# Editing a nanobody against an Lrp/AsnC ligand binding domain

The target is an Lrp/AsnC ligand binding domain-containing protein from Paracoccaceae.

Target sequence: MHCVFVQLRCEPGKTYDVADAIWEREIVSELYSTSGDYDLLMKIYVPDDADIGRFINEKLLDIPGISRSLTTLTFRAF

Starting nanobody, numbered sequentially: QVQLQESGGGLVQAGGSLRVSCAASGRTISDYLTAWFRQAPGKEREFLAAMAFTGKTKYGDSVRGRFTISRDYAKNSVDLQLDGLRPEDTAVYYCAAVDYVTSELIEGEFDYWGQGTQVTVSS

Modelled complex:
Amino acid sequence: MHCVFVQLRCEPGKTYDVADAIWEREIVSELYSTSGDYDLLMKIYVPDDADIGRFINEKLLDIPGISRSLTTLTFRAF
Amino acid sequence: QVQLQESGGGLVQAGGSLRVSCAASGRTISDYLTAWFRQAPGKEREFLAAMAFTGKTKYGDSVRGRFTISRDYAKNSVDLQLDGLRPEDTAVYYCAAVDYVTSELIEGEFDYWGQGTQVTVSS
């Protein structure tokens, strides 16, 4: 399993709807609301044999109300 | 930093109903993902129901249709209505919370726990 972080910018008024849709998809280890340029931060685990970009696209990026995303790969936990 | 205390357990006849309550102090309960679990003697804690801070709910398969989770903002509590009780529902009922949303609705994902309230269902 690879640990991946995804930040999401949501359309105005859509953050809770997006958060609920993410929860329904049952893929999130941790999901937070955040301040700044993005509205949500999520931690997910991707199978080692999966294409990370495809996994994220198929599992989450078709949710209505997402205007922007940023995926951060991790290499090592401290 | 939230503290949780369950209440409302007791003895009830099969087919009866009971309402258990999880009162929070120190913080507002609606800021958390809140869940109810139960543990019968010799068994692992079983997930029953959860409510996200948005109010969206999920239920465990064994209790779907019989148990209902709700929030009471005035009491700062999350309650579980137990209907159609059976002897196999006899357990200690626990309230739990964590300050993020997770798809892993298992004991190890929750940081804050109450002491539990005993529910006993007689034949």

All structures and binding outcomes here are computed, not measured.

## Step 1: Phe53→Met, Val101→Asp, Ser103→Ile

The starting nanobody is the first baseline. Its CDR2 residue Phe53 packs against target Tyr16. In CDR3, Val101 touches target Trp23 and Leu31, and Ser103 hydrogen-bonds to the target backbone at Ile27 and Val28.

If these edits are applied, predicted binding falls sharply. No reliable pose emerges, possibly because Asp brings charge to a hydrophobic contact and Ile lacks a hydroxyl.

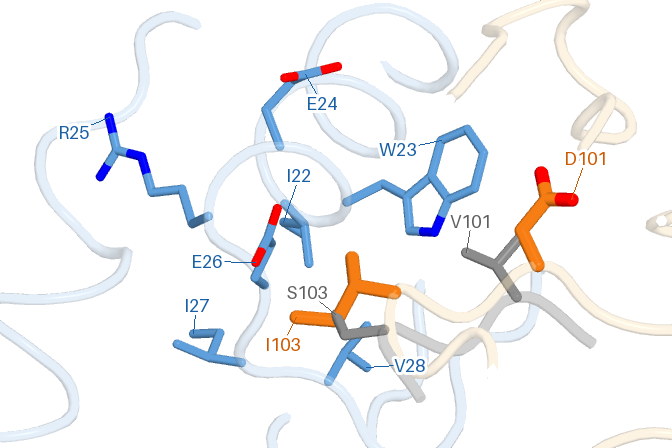
Ser103→Ile and Val101→Asp overlaid on the baseline pose, with old side chains gray, new ones orange and target Ile22 to Val28 blue. Here and below, any dashes link polar atoms that lie close in one sampled model; the text goes by what most predictions agree on, which may be fewer bonds.

## Step 2: Thr54→Val, Tyr100→Arg, Ser103→Gly

Thr54 in CDR2 touches target Tyr16 and hydrogen-bonds to Asp20. Tyr100 in CDR3 lies against target Glu30 and Tyr32, and Ser103 binds the target loop.

The combination is predicted to be unfavorable for binding. Its pose is uncertain, and losing the hydroxyls at 54 and 103 may contribute.

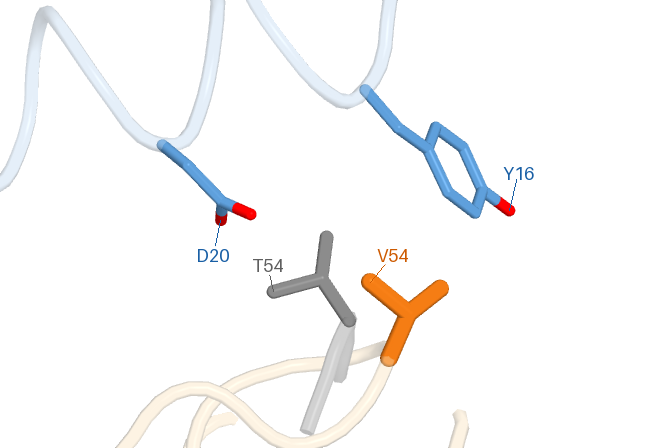
Thr54→Val overlaid on the baseline pose near target Tyr16 and Asp20.

## Step 3: Tyr100→Gly, Thr102→Glu, Ser103→Asp

Between Tyr100 and Ser103, CDR3 residue Thr102 hydrogen-bonds to target Trp23 and the Ser29 backbone.

Swap in these residues and the nanobody ends up a much weaker predicted binder. It has no dependable pose, perhaps because the added carboxylates repel an already acidic surface.

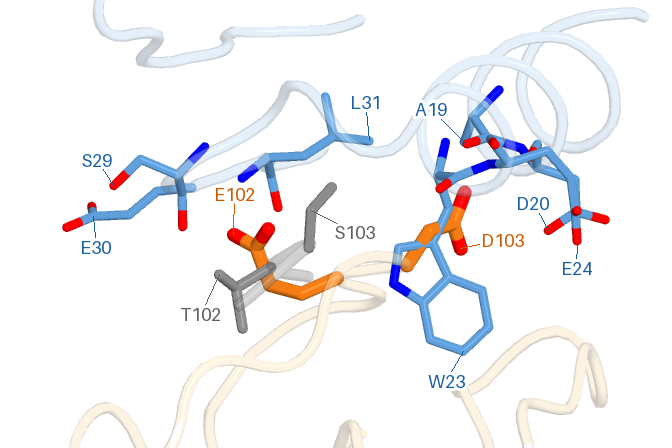
Ser103→Asp and Thr102→Glu overlaid on the baseline pose near target Trp23, Glu24 and Glu30.

## Step 4: Val101→Pro, Thr102→Leu, Ser103→Tyr

Val101 pairs backbone to backbone with target Leu31, while Thr102 and Ser103 hydrogen-bond to the adjoining target backbone.

With these edits, computed binding drops steeply and the pose becomes unclear. Proline lacks a backbone NH and the other replacements are bulky, so any of them could disturb this pairing.

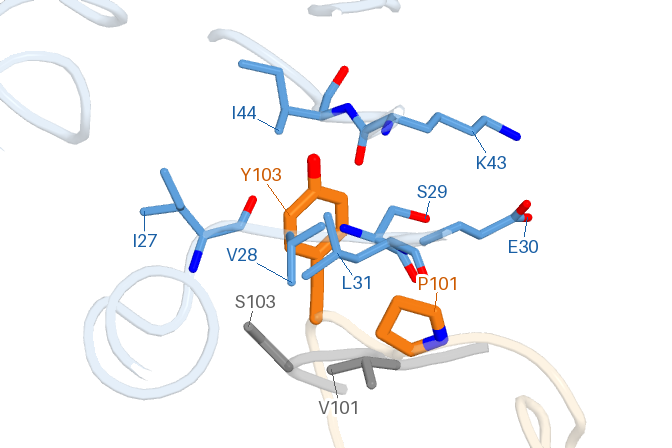
Ser103→Tyr and Val101→Pro overlaid on the baseline pose near target Ile27 to Leu31.

## Step 5: Thr57→Phe, Lys58→Val, Val101→Lys

In CDR2, Thr57 grazes target Trp23, while Lys58 packs against it, hydrogen-bonds to its backbone and forms a salt bridge with target Glu26. Val101 also touches Trp23.

This set is strongly unfavorable for predicted binding. No clear pose results, and the lost salt bridge and a charge beside Trp23 are both plausible causes.

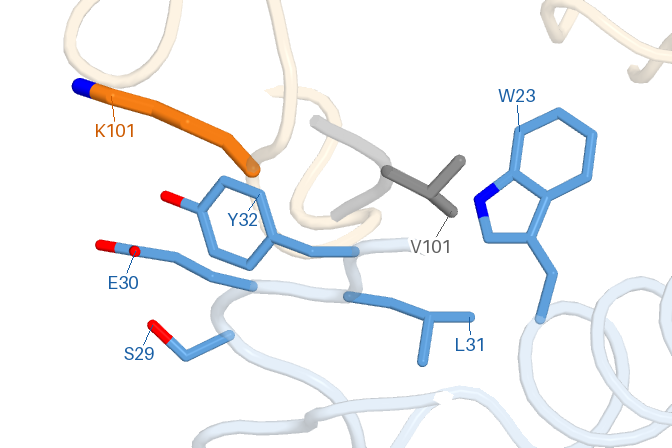
Val101→Lys overlaid on the baseline pose near target Trp23 and Leu31.

## Step 6: Thr102→Ser

Thr102 hydrogen-bonds to target Trp23 through its own backbone and also bonds to the target's Ser29 backbone.

Swap in Ser and the nanobody is expected to bind more weakly. These bonds persist, so the contacts do not explain the loss. Threonine's branched side chain may help hold CDR3 in shape.

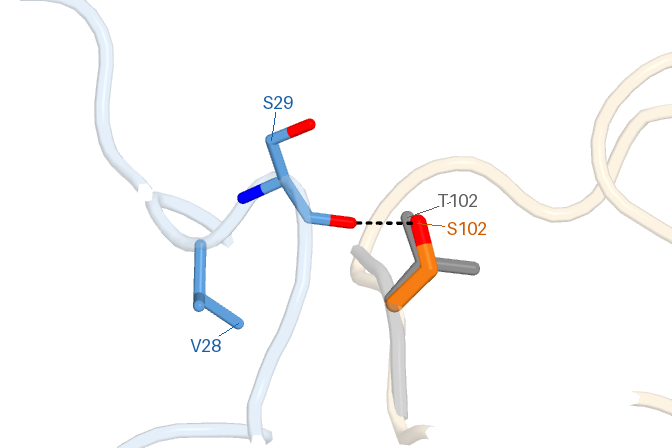
Thr102→Ser beside target Val28 and Ser29.

## Step 7: Ser103→Asn

Ser103 rests against target Glu26 and Val28 and hydrogen-bonds to the Ile27 and Val28 backbone.

If Asn is introduced, predicted binding rises, and this design becomes the baseline. Asn103 keeps those contacts and adds hydrogen bonds to target Glu26 and the Trp23 backbone. Its longer amide, both donor and acceptor, probably reaches partners that serine cannot.

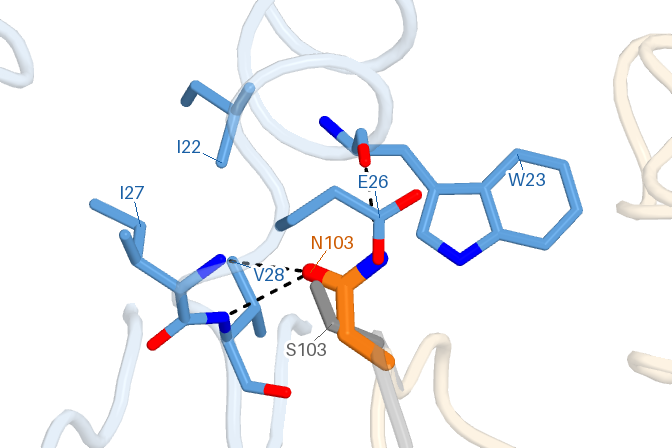
Ser103→Asn beside target Trp23, Glu26, Ile27 and Val28.

## Step 8: Lys56→Arg, Tyr100→Phe, Asn103→Ser

Lys56 in CDR2 lies along target Asp20 and Trp23 and pairs with Glu24. Tyr100 touches target Glu30 and Tyr32, and Asn103 binds the target loop.

Together the edits are highly unfavorable for modelled binding, leaving no trustworthy pose. Reverting to Ser103 presumably gives up the previous gain, but the other edits' shares are unknown.

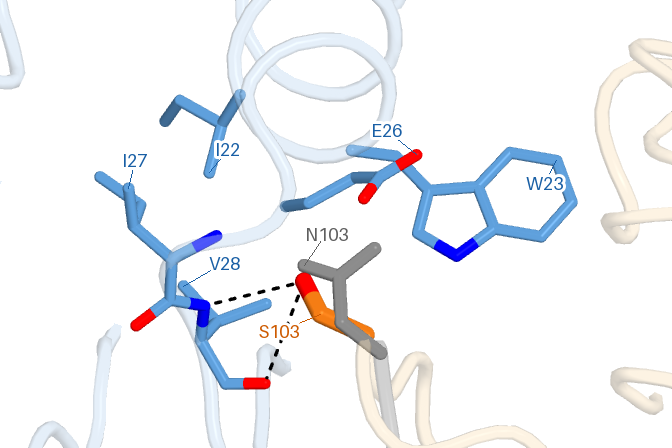
Asn103→Ser beside target Trp23 and Glu26 to Val28.

## Step 9: Tyr100→Trp

Tyr100 packs against Glu30 and Tyr32 on the target strand.

Swap in Trp and the nanobody becomes a far weaker predicted binder. The pose is unresolved, suggesting that the larger indole fits poorly here despite being aromatic.

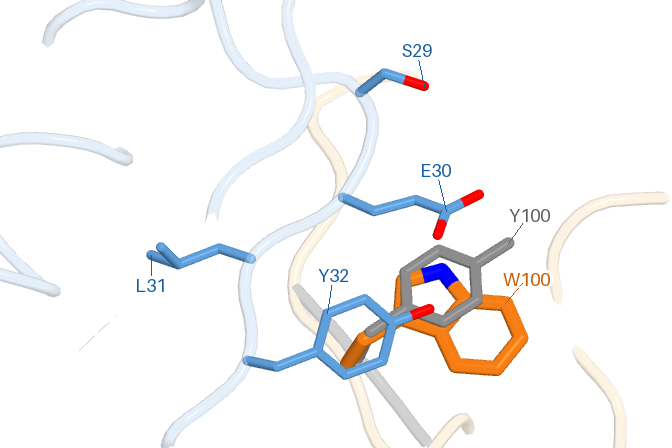
Tyr100→Trp beside target Glu30 and Tyr32.

## Step 10: Lys58→Tyr

Lys58 packs against target Trp23, bonds to its backbone and pairs with Glu26.

If Tyr replaces it, computed binding falls substantially, with no convincing pose. The lost positive charge probably matters, since tyrosine cannot form the salt bridge.

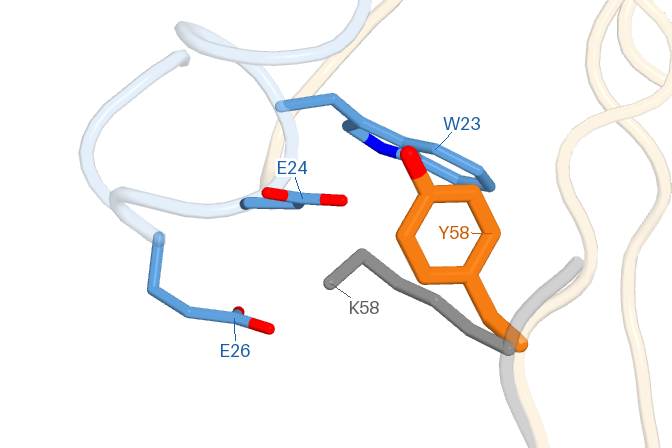
Lys58→Tyr overlaid on the baseline pose near target Trp23, Glu24 and Glu26.

## Step 11: Tyr100→Leu, Val101→Leu, Asn103→Phe

Tyr100 and Val101 cover target Glu30 to Tyr32, while Asn103 hydrogen-bonds to the preceding target loop.

These edits are very unfavorable for predicted binding, and the pose is indeterminate. Phe cannot reproduce the amide's hydrogen bonds, though either leucine may also fit badly.

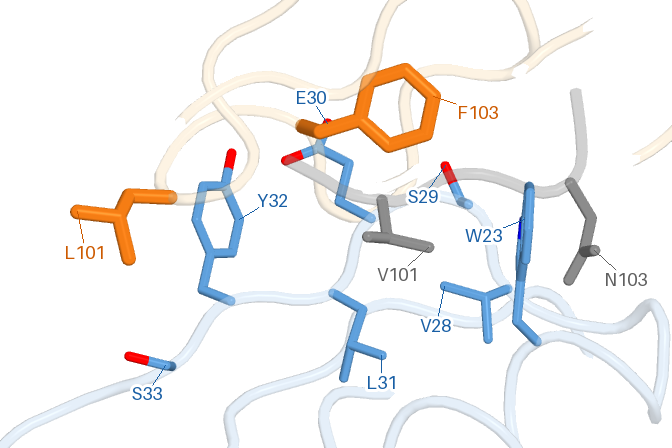
Asn103→Phe and Val101→Leu overlaid on the baseline pose near target Trp23 and Val28 to Tyr32.

## Step 12: Lys58→Ile

Lys58 offers a hydrocarbon stem to target Trp23 and a charged tip to Glu26.

Swap in Ile and expected binding is much weaker, with no settled pose. As with Tyr, hydrophobic surface apparently cannot replace a long, positive side chain.

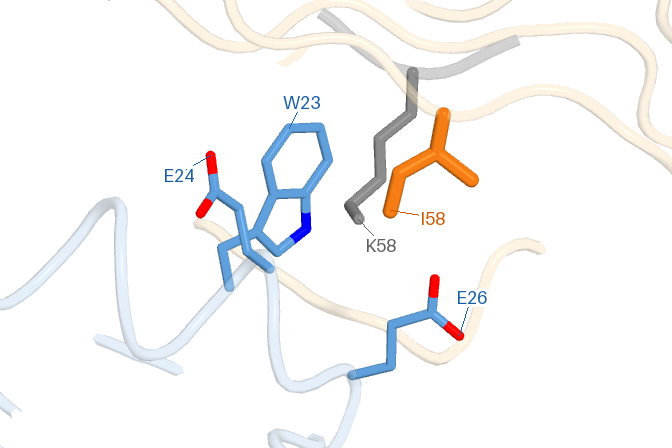
Lys58→Ile beside target Trp23, Glu24 and Glu26.

## Step 13: Thr54→Pro, Val101→Lys, Thr102→Gly

Thr54 hydrogen-bonds to target Asp20, Val101 packs against target Trp23 and Leu31, and Thr102 bonds to the target's Ser29 backbone.

If all are changed, predicted binding declines steeply and no credible pose remains. Lost hydroxyls, altered loop flexibility and charge in a hydrophobic contact could each contribute.

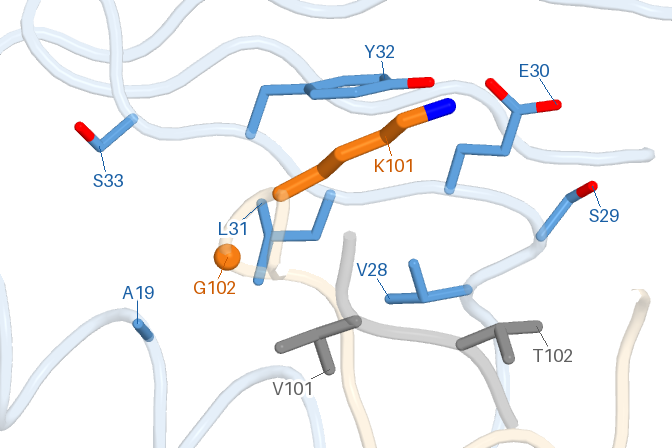
Val101→Lys and Thr102→Gly overlaid on the baseline pose near target Val28 to Tyr32.

## Step 14: Asn103→Tyr

Asn103 hydrogen-bonds to target Glu26 and the backbone of Trp23, Ile27 and Val28.

The edit is strongly unfavorable for computed binding. Tyr103 packs along target Glu26 to Val28 and retains the backbone pairing with Val28, while nanobody Leu105 now touches Trp23. The side-chain hydrogen bonds vanish, however, and packing seems a poor substitute.

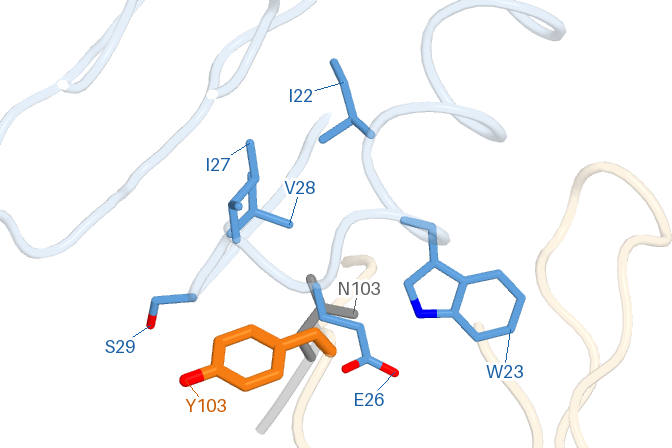
Asn103→Tyr beside target Trp23 and Glu26 to Val28.

## Step 15: Glu109→Arg

Glu109 in CDR3 sits near the like-charged target Glu30.

Swap in Arg and the nanobody ends up a stronger predicted binder, becoming the new baseline. Arg109 forms a salt bridge with Glu30 and hydrogen-bonds to the side chain and backbone of target Ser29. Nanobody Lys58 also pairs with target Glu24, and nanobody Glu104 bonds to Ser29. Turning repulsion into attraction likely explains the gain.

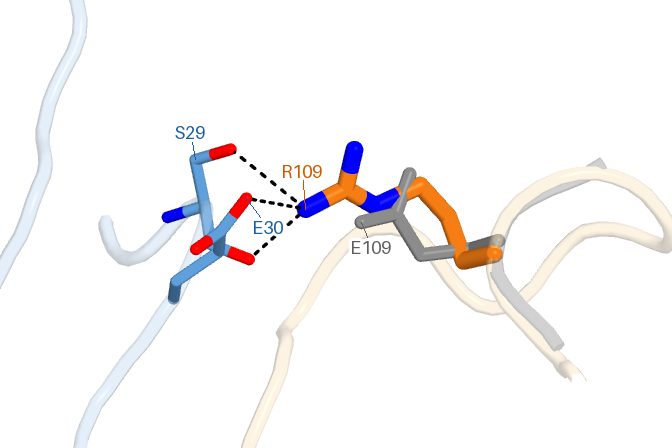
Glu109→Arg beside target Ser29 and Glu30.

## Step 16: Thr54→Lys

Thr54 packs against Tyr16 and Asp20 on the target helix and hydrogen-bonds to Asp20.

If Lys is introduced, modelled binding goes down. Lys54 keeps the packing and forms a salt bridge with target Asp17, but loses the Asp20 hydrogen bond. Nanobody Lys58 also releases target Glu24, and Arg109 releases the Ser29 backbone. The new charge pair apparently does not repay these losses.

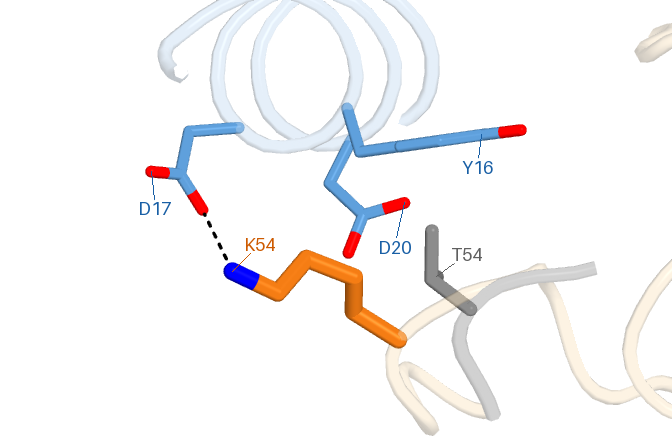
Thr54→Lys beside target Tyr16, Asp17 and Asp20.

## Step 17: Ala52→Met, Asp99→Glu, Tyr100→Phe

Ala52 in CDR2 touches target Trp23. In CDR3, Asp99 brushes target Tyr32, and Tyr100 lies against Glu30 and Tyr32.

The combination is favorable for predicted binding and becomes the baseline. Met52 reaches target Ala19 as well as Trp23, while Glu99 and Phe100 keep their predecessors' contacts. Nanobody Lys56 takes over from Lys58 in pairing with target Glu24, Thr102 adds a bond to the target's Val28 backbone, and Glu104 loses its bond to Ser29. Fuller packing by Met52 may help, but no edit is isolated. Phe100, also present in step 8, is evidently tolerated here.

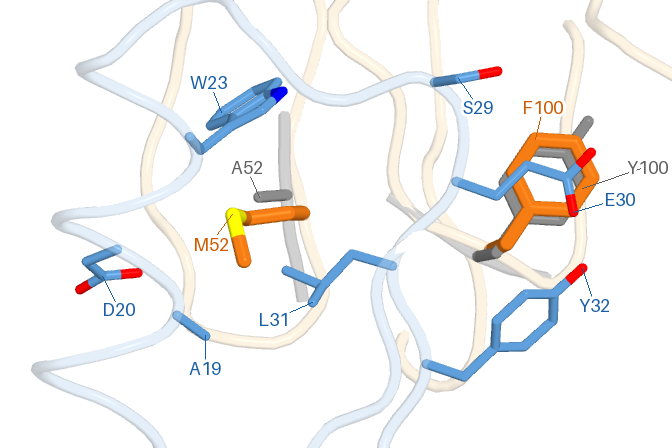
Tyr100→Phe and Ala52→Met beside target Ala19, Trp23, Glu30 and Tyr32.

## Step 18: Met52→Trp

Met52 packs against Ala19 and Trp23 on the target helix.

Swap in Trp and predicted binding is far weaker, with no reliable pose. A space that accepts Ala or flexible Met is probably too tight for a rigid indole.

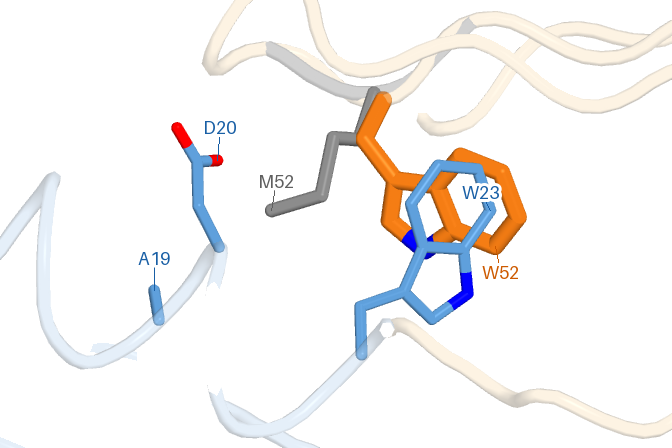
Met52→Trp overlaid on the baseline pose near target Ala19, Asp20 and Trp23.

## Final design

The best design, from step 17, carries Ala52→Met, Asp99→Glu, Tyr100→Phe, Ser103→Asn and Glu109→Arg. It is predicted to bind far better than the start, with a confidently modelled interface.

Final sequence: QVQLQESGGGLVQAGGSLRVSCAASGRTISDYLTAWFRQAPGKEREFLAAMMFTGKTKYGDSVRGRFTISRDYAKNSVDLQLDGLRPEDTAVYYCAAVEFVTNELIEGRFDYWGQGTQVTVSS

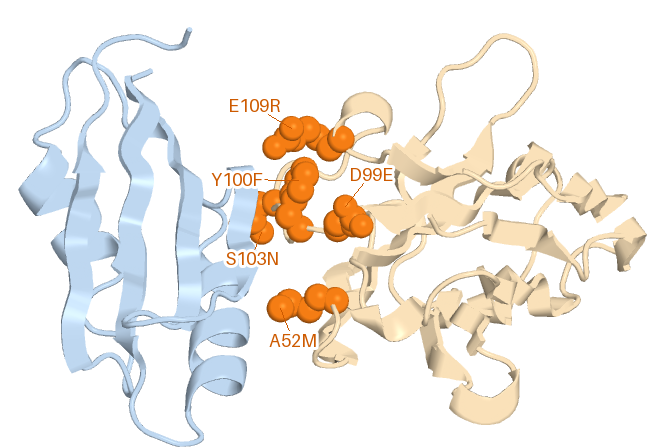
The final complex, with the target pale blue, the nanobody pale orange and the changed side chains as orange spheres.

## What the target wants from a binder

The predictions favor close hydrophobic packing around target Trp23, supplied by nanobody Leu33, Ala50, Met52 and Val101. Nanobody Phe53 covers target Tyr16, and Phe or Tyr at 100 covers target Glu30 and Tyr32.

Along the target's loop and strand, they favor CDR3 backbone pairing with Val28 and Leu31, supported by compact polar side chains: Thr at 102 and Asn at 103.

Target Glu24, Glu26 and Glu30 are met by positive nanobody residues Lys56, Lys58 and Arg109, respectively. Charge needs the right placement, since at 54 a Thr bonded to target Asp20 outperforms Lys.

The predictions disfavor Trp at 52 or 100, Tyr or Ile at 58, Ser at 102, Tyr at 103 and Glu at 109. Every design that replaces Val101 also fares poorly, although that position is never edited alone.